# Side-chain changes in a nanobody against a bacterial STAS domain

The target is a bacterial STAS domain-containing protein.

Target sequence: MPEFSVTTEIRDQPRVVIVRTVGYIDDHAGEKIKKVVQALMEKGEKNFLFSFGGSPVINSTGIACLLEVCEEIGFSLQGKVAFCCLSKAIAEVFRMMGITSVYQIYDQEESALPGFSR

Starting nanobody, numbered sequentially along the chain: EVQLVESGGGLVQAGGFLRLSCELRGSTAGIYYTAWFRQAPGKEREFVAGMFSTGTSLEFVKGRFTISRDNAKSTVYLQMSSLKPEDTAIYFCARIDLRDEGGVLILRAYWGRGTQVTVSS

This is the structural model for those sequences.
Amino acid sequence: MPEFSVTTEIRDQPRVVIVRTVGYIDDHAGEKIKKVVQALMEKGEKNFLFSFGGSPVINSTGIACLLEVCEEIGFSLQGKVAFCCLSKAIAEVFRMMGITSVYQIYDQEESALPGFSR
Amino acid sequence: EVQLVESGGGLVQAGGFLRLSCELRGSTAGIYYTAWFRQAPGKEREFVAGMFSTGTSLEFVKGRFTISRDNAKSTVYLQMSSLKPEDTAIYFCARIDLRDEGGVLILRAYWGRGTQVTVSS
Repeated sequence: MPEFSVTTEIRDQPRVVIVRTVGYIDDHAGEKIKKVVQALMEKGEKNFLFSFGGSPVINSTGIACLLEVCEEIGFSLQGKVAFCCLSKAIAEVFRMMGITSVYQIYDQEESALPGFSR
Repeated sequence: EVQLVESGGGLVQAGGFLRLSCELRGSTAGIYYTAWFRQAPGKEREFVAGMFSTGTSLEFVKGRFTISRDNAKSTVYLQMSSLKPEDTAIYFCARIDLRDEGGVLILRAYWGRGTQVTVSS
């Protein structure tokens, strides 16, 4: 499997950080995501879109790490979190774990951006 | 064979509080996720709160409902405060196990029988 990677793109109008991942999301991946997000939060970014098109699989420890990051965004900065480009497997897991009840899920990055304008 | 036993439901006045308990019987080794769902008559079952055995949690009814755990007792709690008539429902506890088998996620859910919560005006 390819090594896990995280990249970011900052969009304007609305202002949002798109966090793109490639590879298996486990606890190590979750920690890398956390460090990237925390650095951007320190610079004042409040809105994060997690784009998992390159990450078809996630495990329990990866989900736990991800939820910690999402809670930090919402609580600490009054920011917004959404997800997009979920594999069918991840979407079903997120639905069963209640993540889709708390956070918005979109098919594609571009369809998610208007959700951050509210 | 995982079993879930809910308790603590009942009739309560609006503005009151309840603590629901979900005892997990069977294997509790490792990391697992426990969640509360509710279903009011004529409505779909909806997520209320969930928690990993490691402590990470997710709550839909923020500010009023809090999920917590006591791993020594293999028990997960839902502390319900400022109850409203619209909180009236059967509350179900569920355990959700994820396994990764060769890059394929396998999800298995275990459900309790539910406990009735009724909030009167």

Every structure and outcome here comes from computation, not from an assay.

## Step 1: Leu31, Ala33 and Ile105

With leucine in place of Ile31, alanine in place of Tyr33 and isoleucine in place of Leu105, the binder is predicted to bind far less tightly. The starting design remains the current lead.

In that design, Tyr33 of CDR1 lies against target Met97 and hydrogen-bonds to its backbone, while Ile31 grazes target Ser60 and Thr61. Leu105 of CDR3 meets target Val57, Ile58 and Ala89. The variant cannot be placed reliably on the target. Alanine lacks tyrosine's ring and hydroxyl, a plausible cause, although the three changes are not separated.

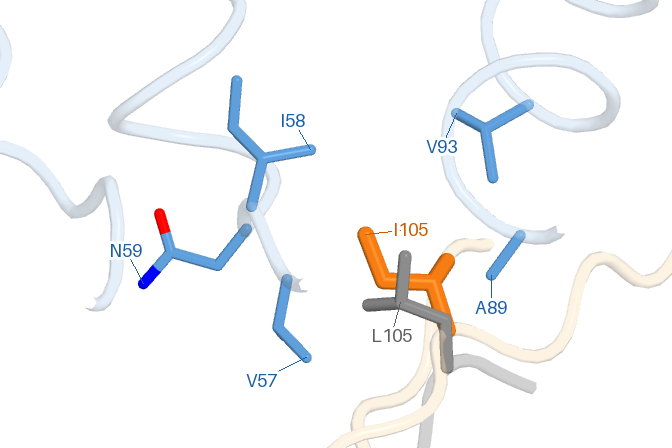
Isoleucine in place of Leu105, laid onto the earlier pose near target Val57, Ile58 and Ala89, with the old side chain gray, the new orange and the target blue. Dashes in these pictures mark polar contacts in a single prediction; the description keeps to bonds found in a majority of the models.

## Step 2: Phe56, Gly59 and Trp105

Phenylalanine in place of Thr56, glycine in place of Glu59 and tryptophan in place of Leu105 amount to a predicted setback.

In CDR2, Phe56 keeps threonine's contacts with target Leu67 and Glu68 and reaches Glu71, but cannot hydrogen-bond to Glu68. Binder position 59 only brushes target Val102 either way. Trp105 retains just Val57 of its former target partners, and binder Asp100 loses target Tyr24. The larger rings may fit these surfaces poorly.

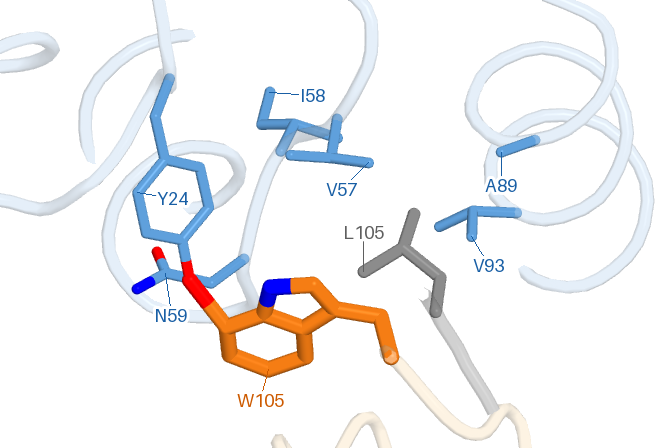
Tryptophan in place of Leu105, with target Tyr24, Val57, Ile58 and Ala89.

## Step 3: Ala33, Lys56 and Thr58

The binder receives alanine in place of Tyr33, lysine in place of Thr56 and threonine in place of Leu58. Predicted affinity worsens greatly.

Ala33 scarcely reaches target Met97, and Lys56 touches only target Glu68. In CDR2, Leu58 covers target Gly98, Ile99, Val102 and Tyr103, whereas Thr58 sits by Leu67 and Glu68 in a shifted pose. Shrinking two side chains that cover nonpolar surface probably loosens the fit.

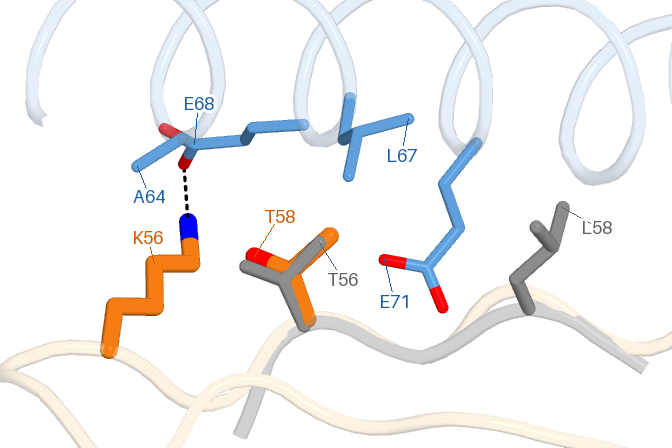
Threonine in place of Leu58 and lysine in place of Thr56 near target Leu67 and Glu68, with the old binder laid onto the new pose.

## Step 4: Tyr31, His58 and Val105

Against the current lead, tyrosine in place of Ile31, histidine in place of Leu58 and valine in place of Leu105 are computed to be negative for binding.

The pose shifts. Tyr31 only skims target Ser60, and the shorter Val105 finds no lasting partner. His58 leaves the patch around target Ile99 for Ala64 and Glu68, perhaps because a polar ring suits that patch less than leucine does.

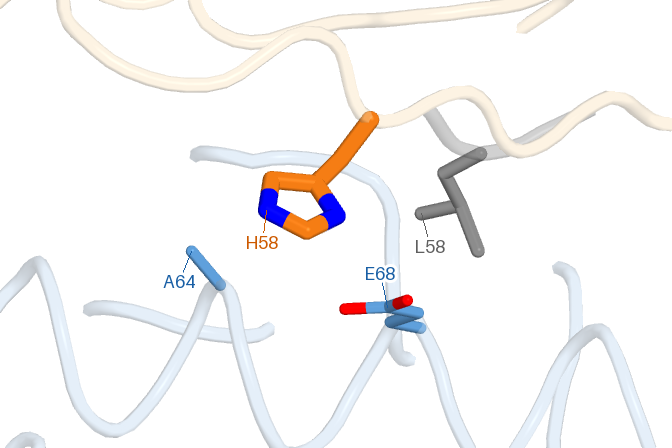
Histidine in place of Leu58 near target Ala64 and Glu68, with the old binder laid onto the new pose.

## Step 5: Leu52

If the binder takes leucine in place of Phe52, its complex is expected to form more readily. This variant becomes the current lead.

In CDR2, phenylalanine contacts target Ser60, Ile63, Ala64 and Met97, whereas leucine rests on Ala64 and Leu67. Binder Ile31 and Leu98 now settle against target Ser60, and binder Thr56 exchanges target Glu68, hydrogen bond included, for Glu71. The smaller hydrophobic side chain may let neighboring loops sit better on this helix.

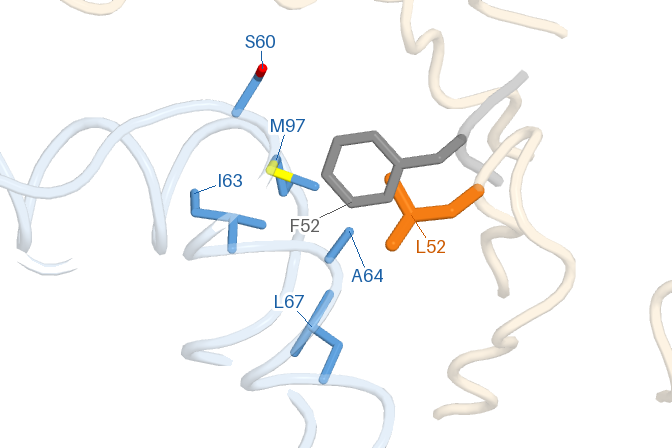
Leucine in place of Phe52, with target Ser60, Ile63, Ala64, Leu67 and Met97.

## Step 6: Leu31, Val58 and Ile98

With leucine in place of Ile31, valine in place of Leu58 and isoleucine in place of Leu98, the binder is predicted to bind less tightly.

Leu31 keeps target Ser60 but loses Thr61, and Ile98 in CDR3 preserves contact with target Ser60 and Met97. Val58 keeps target Val102 but trades Ile99 and Tyr103 for Leu67. Its shorter reach is a possible cause, though not an isolated one.

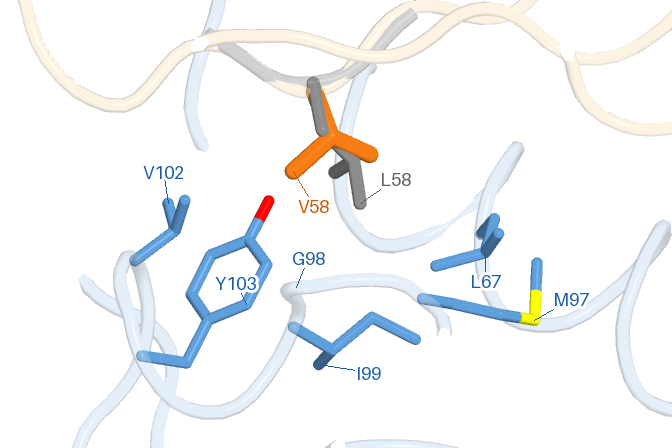
Valine in place of Leu58, with target Leu67, Ile99, Val102 and Tyr103.

## Step 7: Met52, Ile58 and Ile103

Methionine in place of Leu52, isoleucine in place of Leu58 and isoleucine in place of Gly103 are together predicted to be neutral, so the current lead stands.

Met52 touches target Ala64 and Leu67, as leucine does. Ile58 keeps only target Ile99. In CDR3, Ile103 lies against target Tyr24, replacing glycine's backbone hydrogen bond to it. These hydrophobic replacements appear tolerable, although gains and losses could be cancelling.

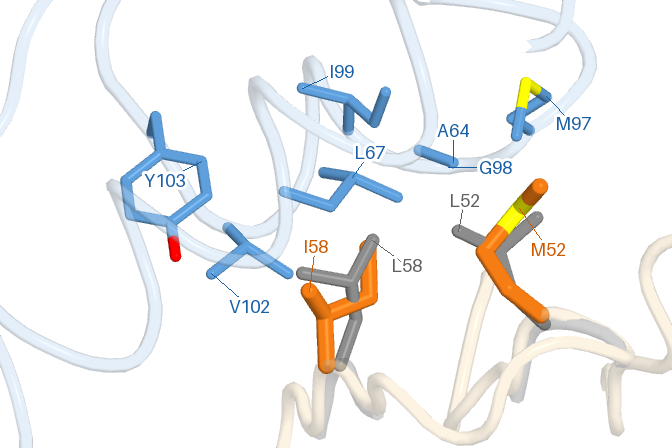
Isoleucine in place of Leu58 and methionine in place of Leu52, with target Ala64, Leu67, Ile99 and Val102.

## Step 8: Glu103

The binder receives glutamate in place of Gly103. Modelled affinity is maintained, and the change is not kept.

Side-chain contact with target Tyr24 again replaces the backbone hydrogen bond. The exchange seems roughly even, despite the added charge.

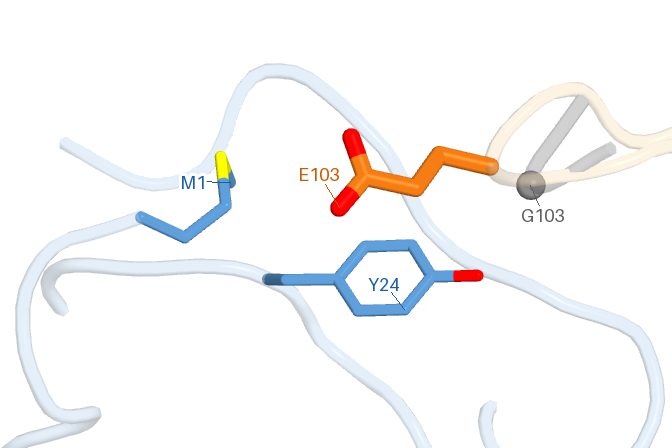
Glutamate in place of Gly103, with target Met1 and Tyr24.

## Step 9: Leu31, Thr57 and Asp109

Against the current lead, leucine in place of Ile31, threonine in place of Ser57 and aspartate in place of Ala109 are computed to be positive for binding. All three are carried forward.

In CDR2, Thr57 keeps the backbone hydrogen bond to target Glu71 and adds one through its hydroxyl, a suitable partner for a carboxylate. Leu31 holds target Ser60 but not Thr61. Position 109 in CDR3 has no persistent target contact before or after. No single change can be credited from this comparison.

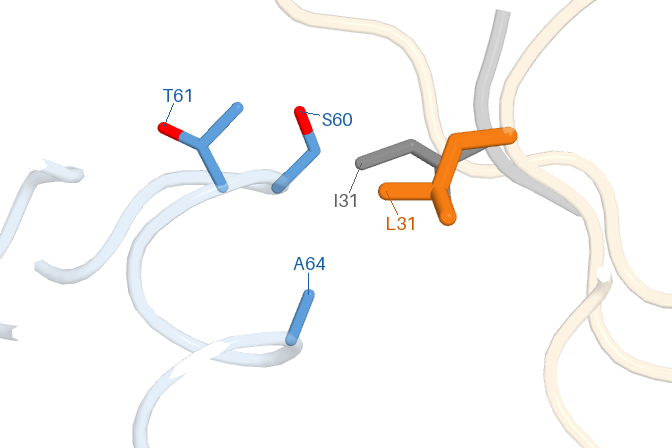
Leucine in place of Ile31, with target Ser60, Thr61 and Ala64.

## Step 10: Pro31, His33 and Ser56

If the binder takes proline in place of Leu31, histidine in place of Tyr33 and serine in place of Thr56, its complex is expected to form much less readily.

Pro31 loses target Ser60, and Ser56 loses target Leu67 and Glu71. His33 still touches target Met97 but hydrogen-bonds to Ser60 instead of the Met97 backbone. Binder Thr57 also loses its bonds to target Glu71, so both CDR1 and CDR2 seem less securely seated.

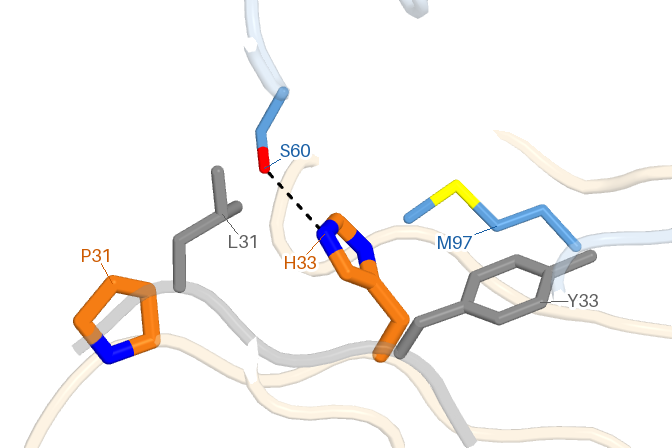
Histidine in place of Tyr33 and proline in place of Leu31 near target Ser60 and Met97, with the old binder laid onto the new pose.

## Step 11: Ile31

With isoleucine in place of Leu31, the binder is predicted to bind about as tightly as the current lead, which keeps leucine.

Isoleucine retains target Ser60 and recovers Thr61. Either isomer appears to serve, so this position alone is unlikely to explain step 9.

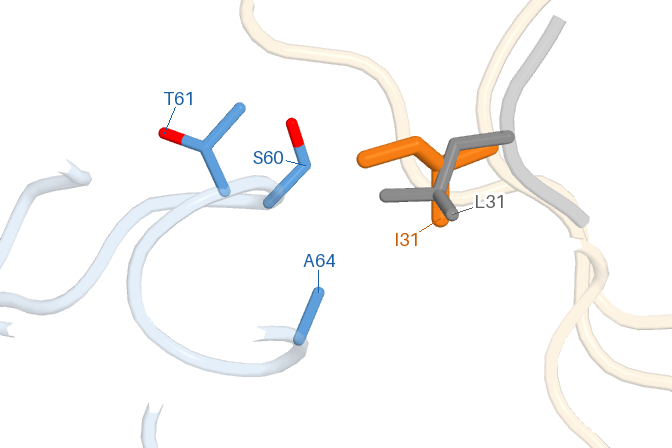
Isoleucine in place of Leu31, with target Ser60, Thr61 and Ala64.

## Step 12: Ser57

Serine in place of Thr57 is predicted to be a neutral change, and threonine stays.

Serine now makes both the backbone and side-chain hydrogen bonds to target Glu71, so threonine's methyl group seems dispensable. The gain in step 9 may thus involve binder Asp109 or the combination, but the contacts do not explain it.

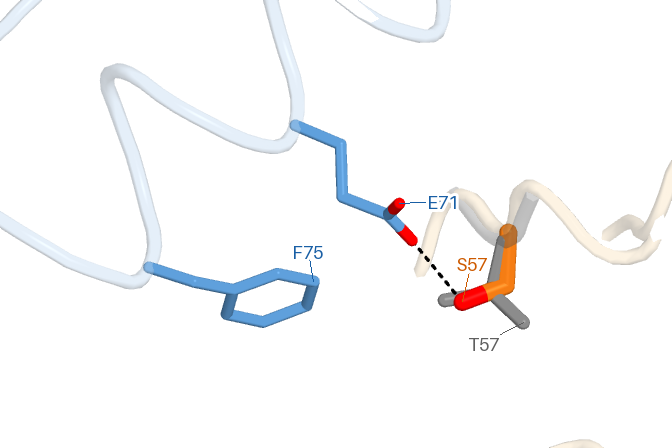
Serine in place of Thr57, with target Glu71 and Phe75.

## Step 13: Arg100

The binder receives arginine in place of Asp100. Predicted affinity worsens sharply.

In the current lead, this CDR3 aspartate contacts target Asn59 and Ser60 and hydrogen-bonds to both the backbone and side chain of Ser60. Arginine keeps Asn59 but turns to target Tyr24, hydrogen-bonding there instead. A short carboxylate is well suited to accepting hydrogen bonds at the start of a helix, a role the long, positive arginine presumably cannot fill.

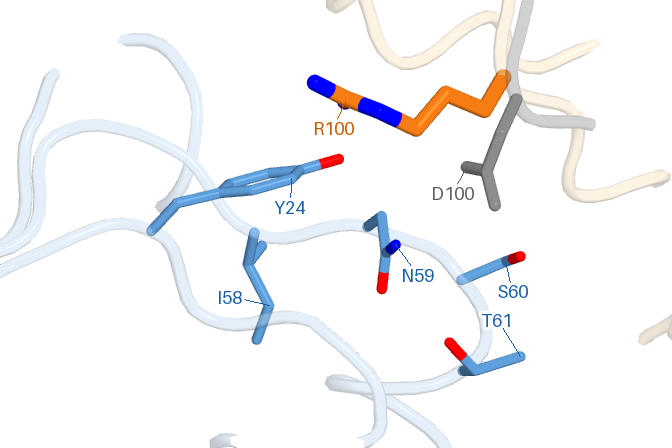
Arginine in place of Asp100, with target Tyr24, Asn59 and Ser60.

## Step 14: Arg98

Against the current lead, arginine in place of Leu98 is computed to be strongly negative for binding.

Leucine fits against target Ser60, Ile63 and Met97. Arginine keeps Met97 and hydrogen-bonds to the Ser60 backbone, but loses Ile63, while binder Leu31 loses target Ser60. The new bond probably cannot repay the cost of a charge in this largely nonpolar site.

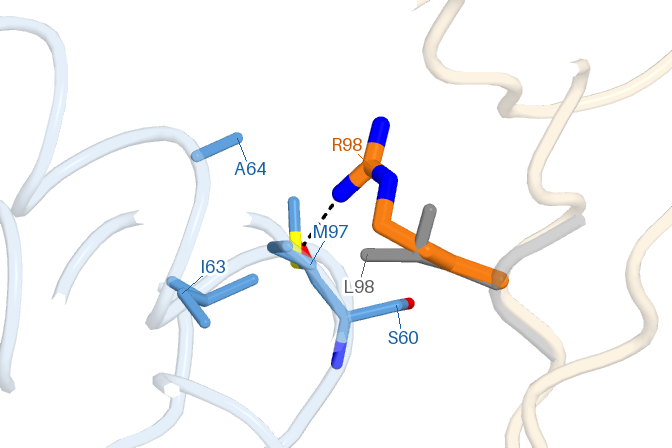
Arginine in place of Leu98, with target Ser60, Ile63, Ala64 and Met97.

## Step 15: Ala52

If the binder takes alanine in place of Leu52, its complex is expected to form far less readily.

Alanine loses target Ala64 and Leu67. Farther away, binder Gly103 and Leu105 lose their links to target Tyr24 and Asn59, respectively. Together with steps 5 and 7, this suggests an optimum of intermediate size, with phenylalanine too bulky and alanine too short.

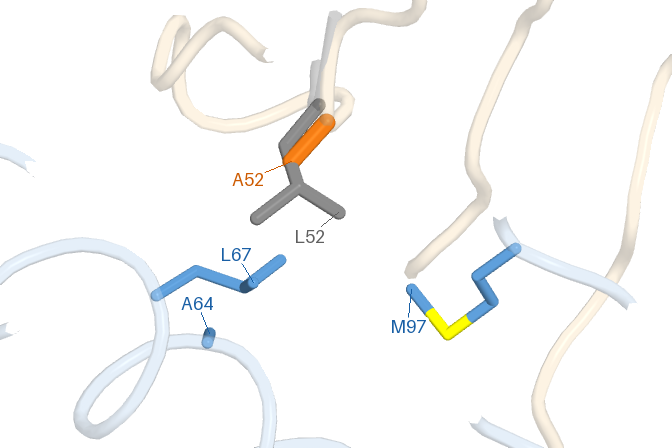
Alanine in place of Leu52, with target Ala64, Leu67 and Met97.

## Step 16: Val56

With valine in place of Thr56, the binder is predicted to bind about as tightly as before, and threonine is retained.

Valine, similar in shape, keeps target Leu67 and Glu71 and adds Glu68. Threonine makes no hydrogen bond to the target in the current lead, so shape probably matters more here than the hydroxyl.

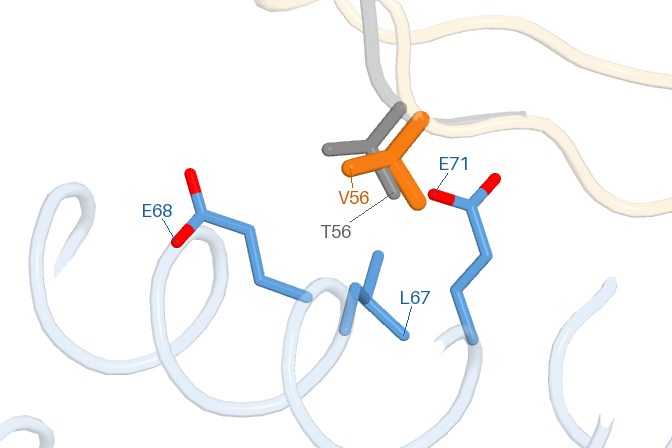
Valine in place of Thr56, with target Leu67, Glu68 and Glu71.

## Step 17: Gly33, Ser98 and Asn100

Glycine in place of Tyr33, serine in place of Leu98 and asparagine in place of Asp100 amount to a major predicted setback.

No dependable pose emerges. The changes remove the ring against target Met97, the hydrophobic side chain against target Ile63 and the charge beside target Ser60. Each could contribute, but their shares are unknown.

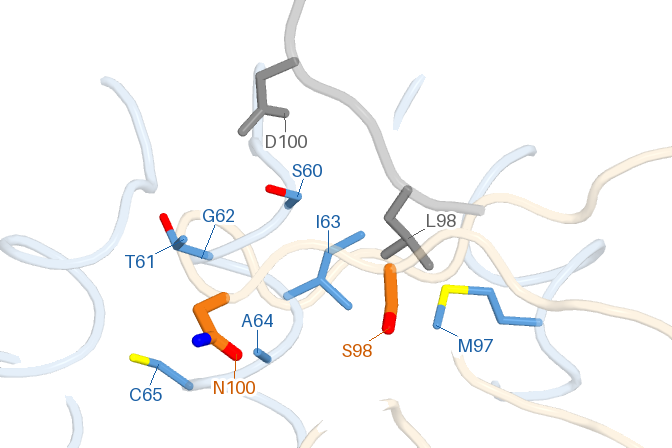
Asparagine in place of Asp100 and serine in place of Leu98, laid onto the earlier pose near target Ser60, Ile63 and Met97.

## Step 18: Arg103

The binder receives arginine in place of Gly103. Modelled affinity is maintained, and glycine stays.

Like isoleucine and glutamate, arginine rests against target Tyr24 without glycine's backbone hydrogen bond. Tolerance of either charge suggests an exposed, undemanding position.

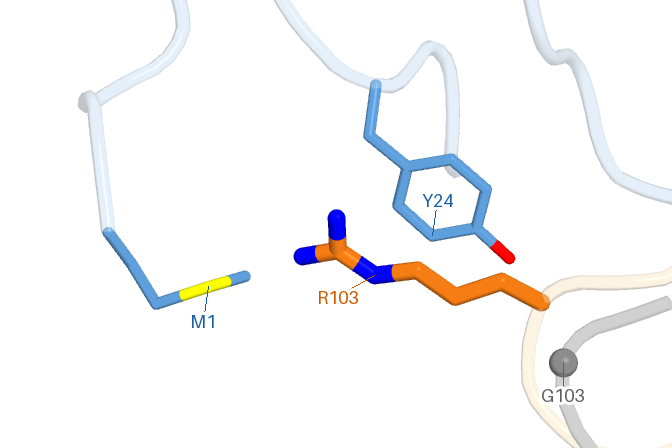
Arginine in place of Gly103, with target Met1 and Tyr24.

## The resulting design

The best design is that of step 9, carrying Leu31, Leu52, Thr57 and Asp109. Its interface is confidently modelled, and it is predicted to bind far better than the starting nanobody.

Final sequence: EVQLVESGGGLVQAGGFLRLSCELRGSTAGLYYTAWFRQAPGKEREFVAGMLSTGTTLEFVKGRFTISRDNAKSTVYLQMSSLKPEDTAIYFCARIDLRDEGGVLILRDYWGRGTQVTVSS

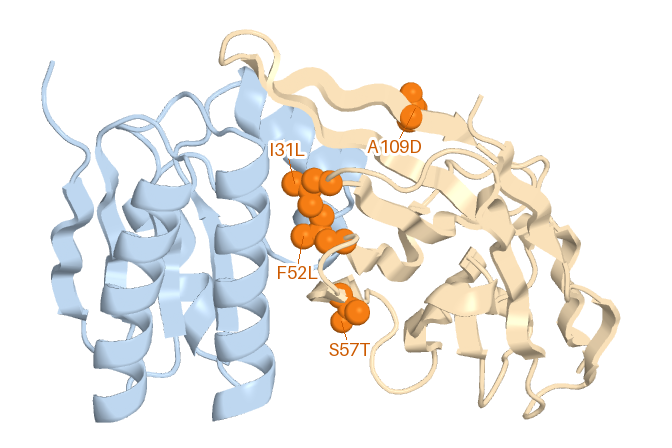
The whole final complex, with the target pale blue, the binder pale orange and side chains that differ from the start as orange spheres.

## What the target asks of a binder

The predictions favor hydrophobic side chains of fitting size against the target's helices. The clearest cases are binder Leu52, on target Ala64 and Leu67, and binder Leu98, on target Ile63 and Met97. They also favor binder Asp100, hydrogen-bonded to target Ser60. Alanine at 52 and arginine at 98 or 100 should be avoided.

On evidence from combined changes only, the predictions favor keeping binder Tyr33 on target Met97, Leu58 on target Ile99 and Val102, and Leu105 beside target Asn59, Ser60 and Val93. Binder Phe47, Phe60, Ile96 and Leu107 cover further surface around target Met96 to Val102, but are untested.

Elsewhere the binder has more freedom: leucine or isoleucine at 31, threonine or valine at 56, serine or threonine at 57 facing target Glu71, and varied side chains at 103. Asp109 belongs to the favored design, though its role is unresolved. More contacts do not in themselves improve predicted binding, which seems to depend on matching size and polarity to each site.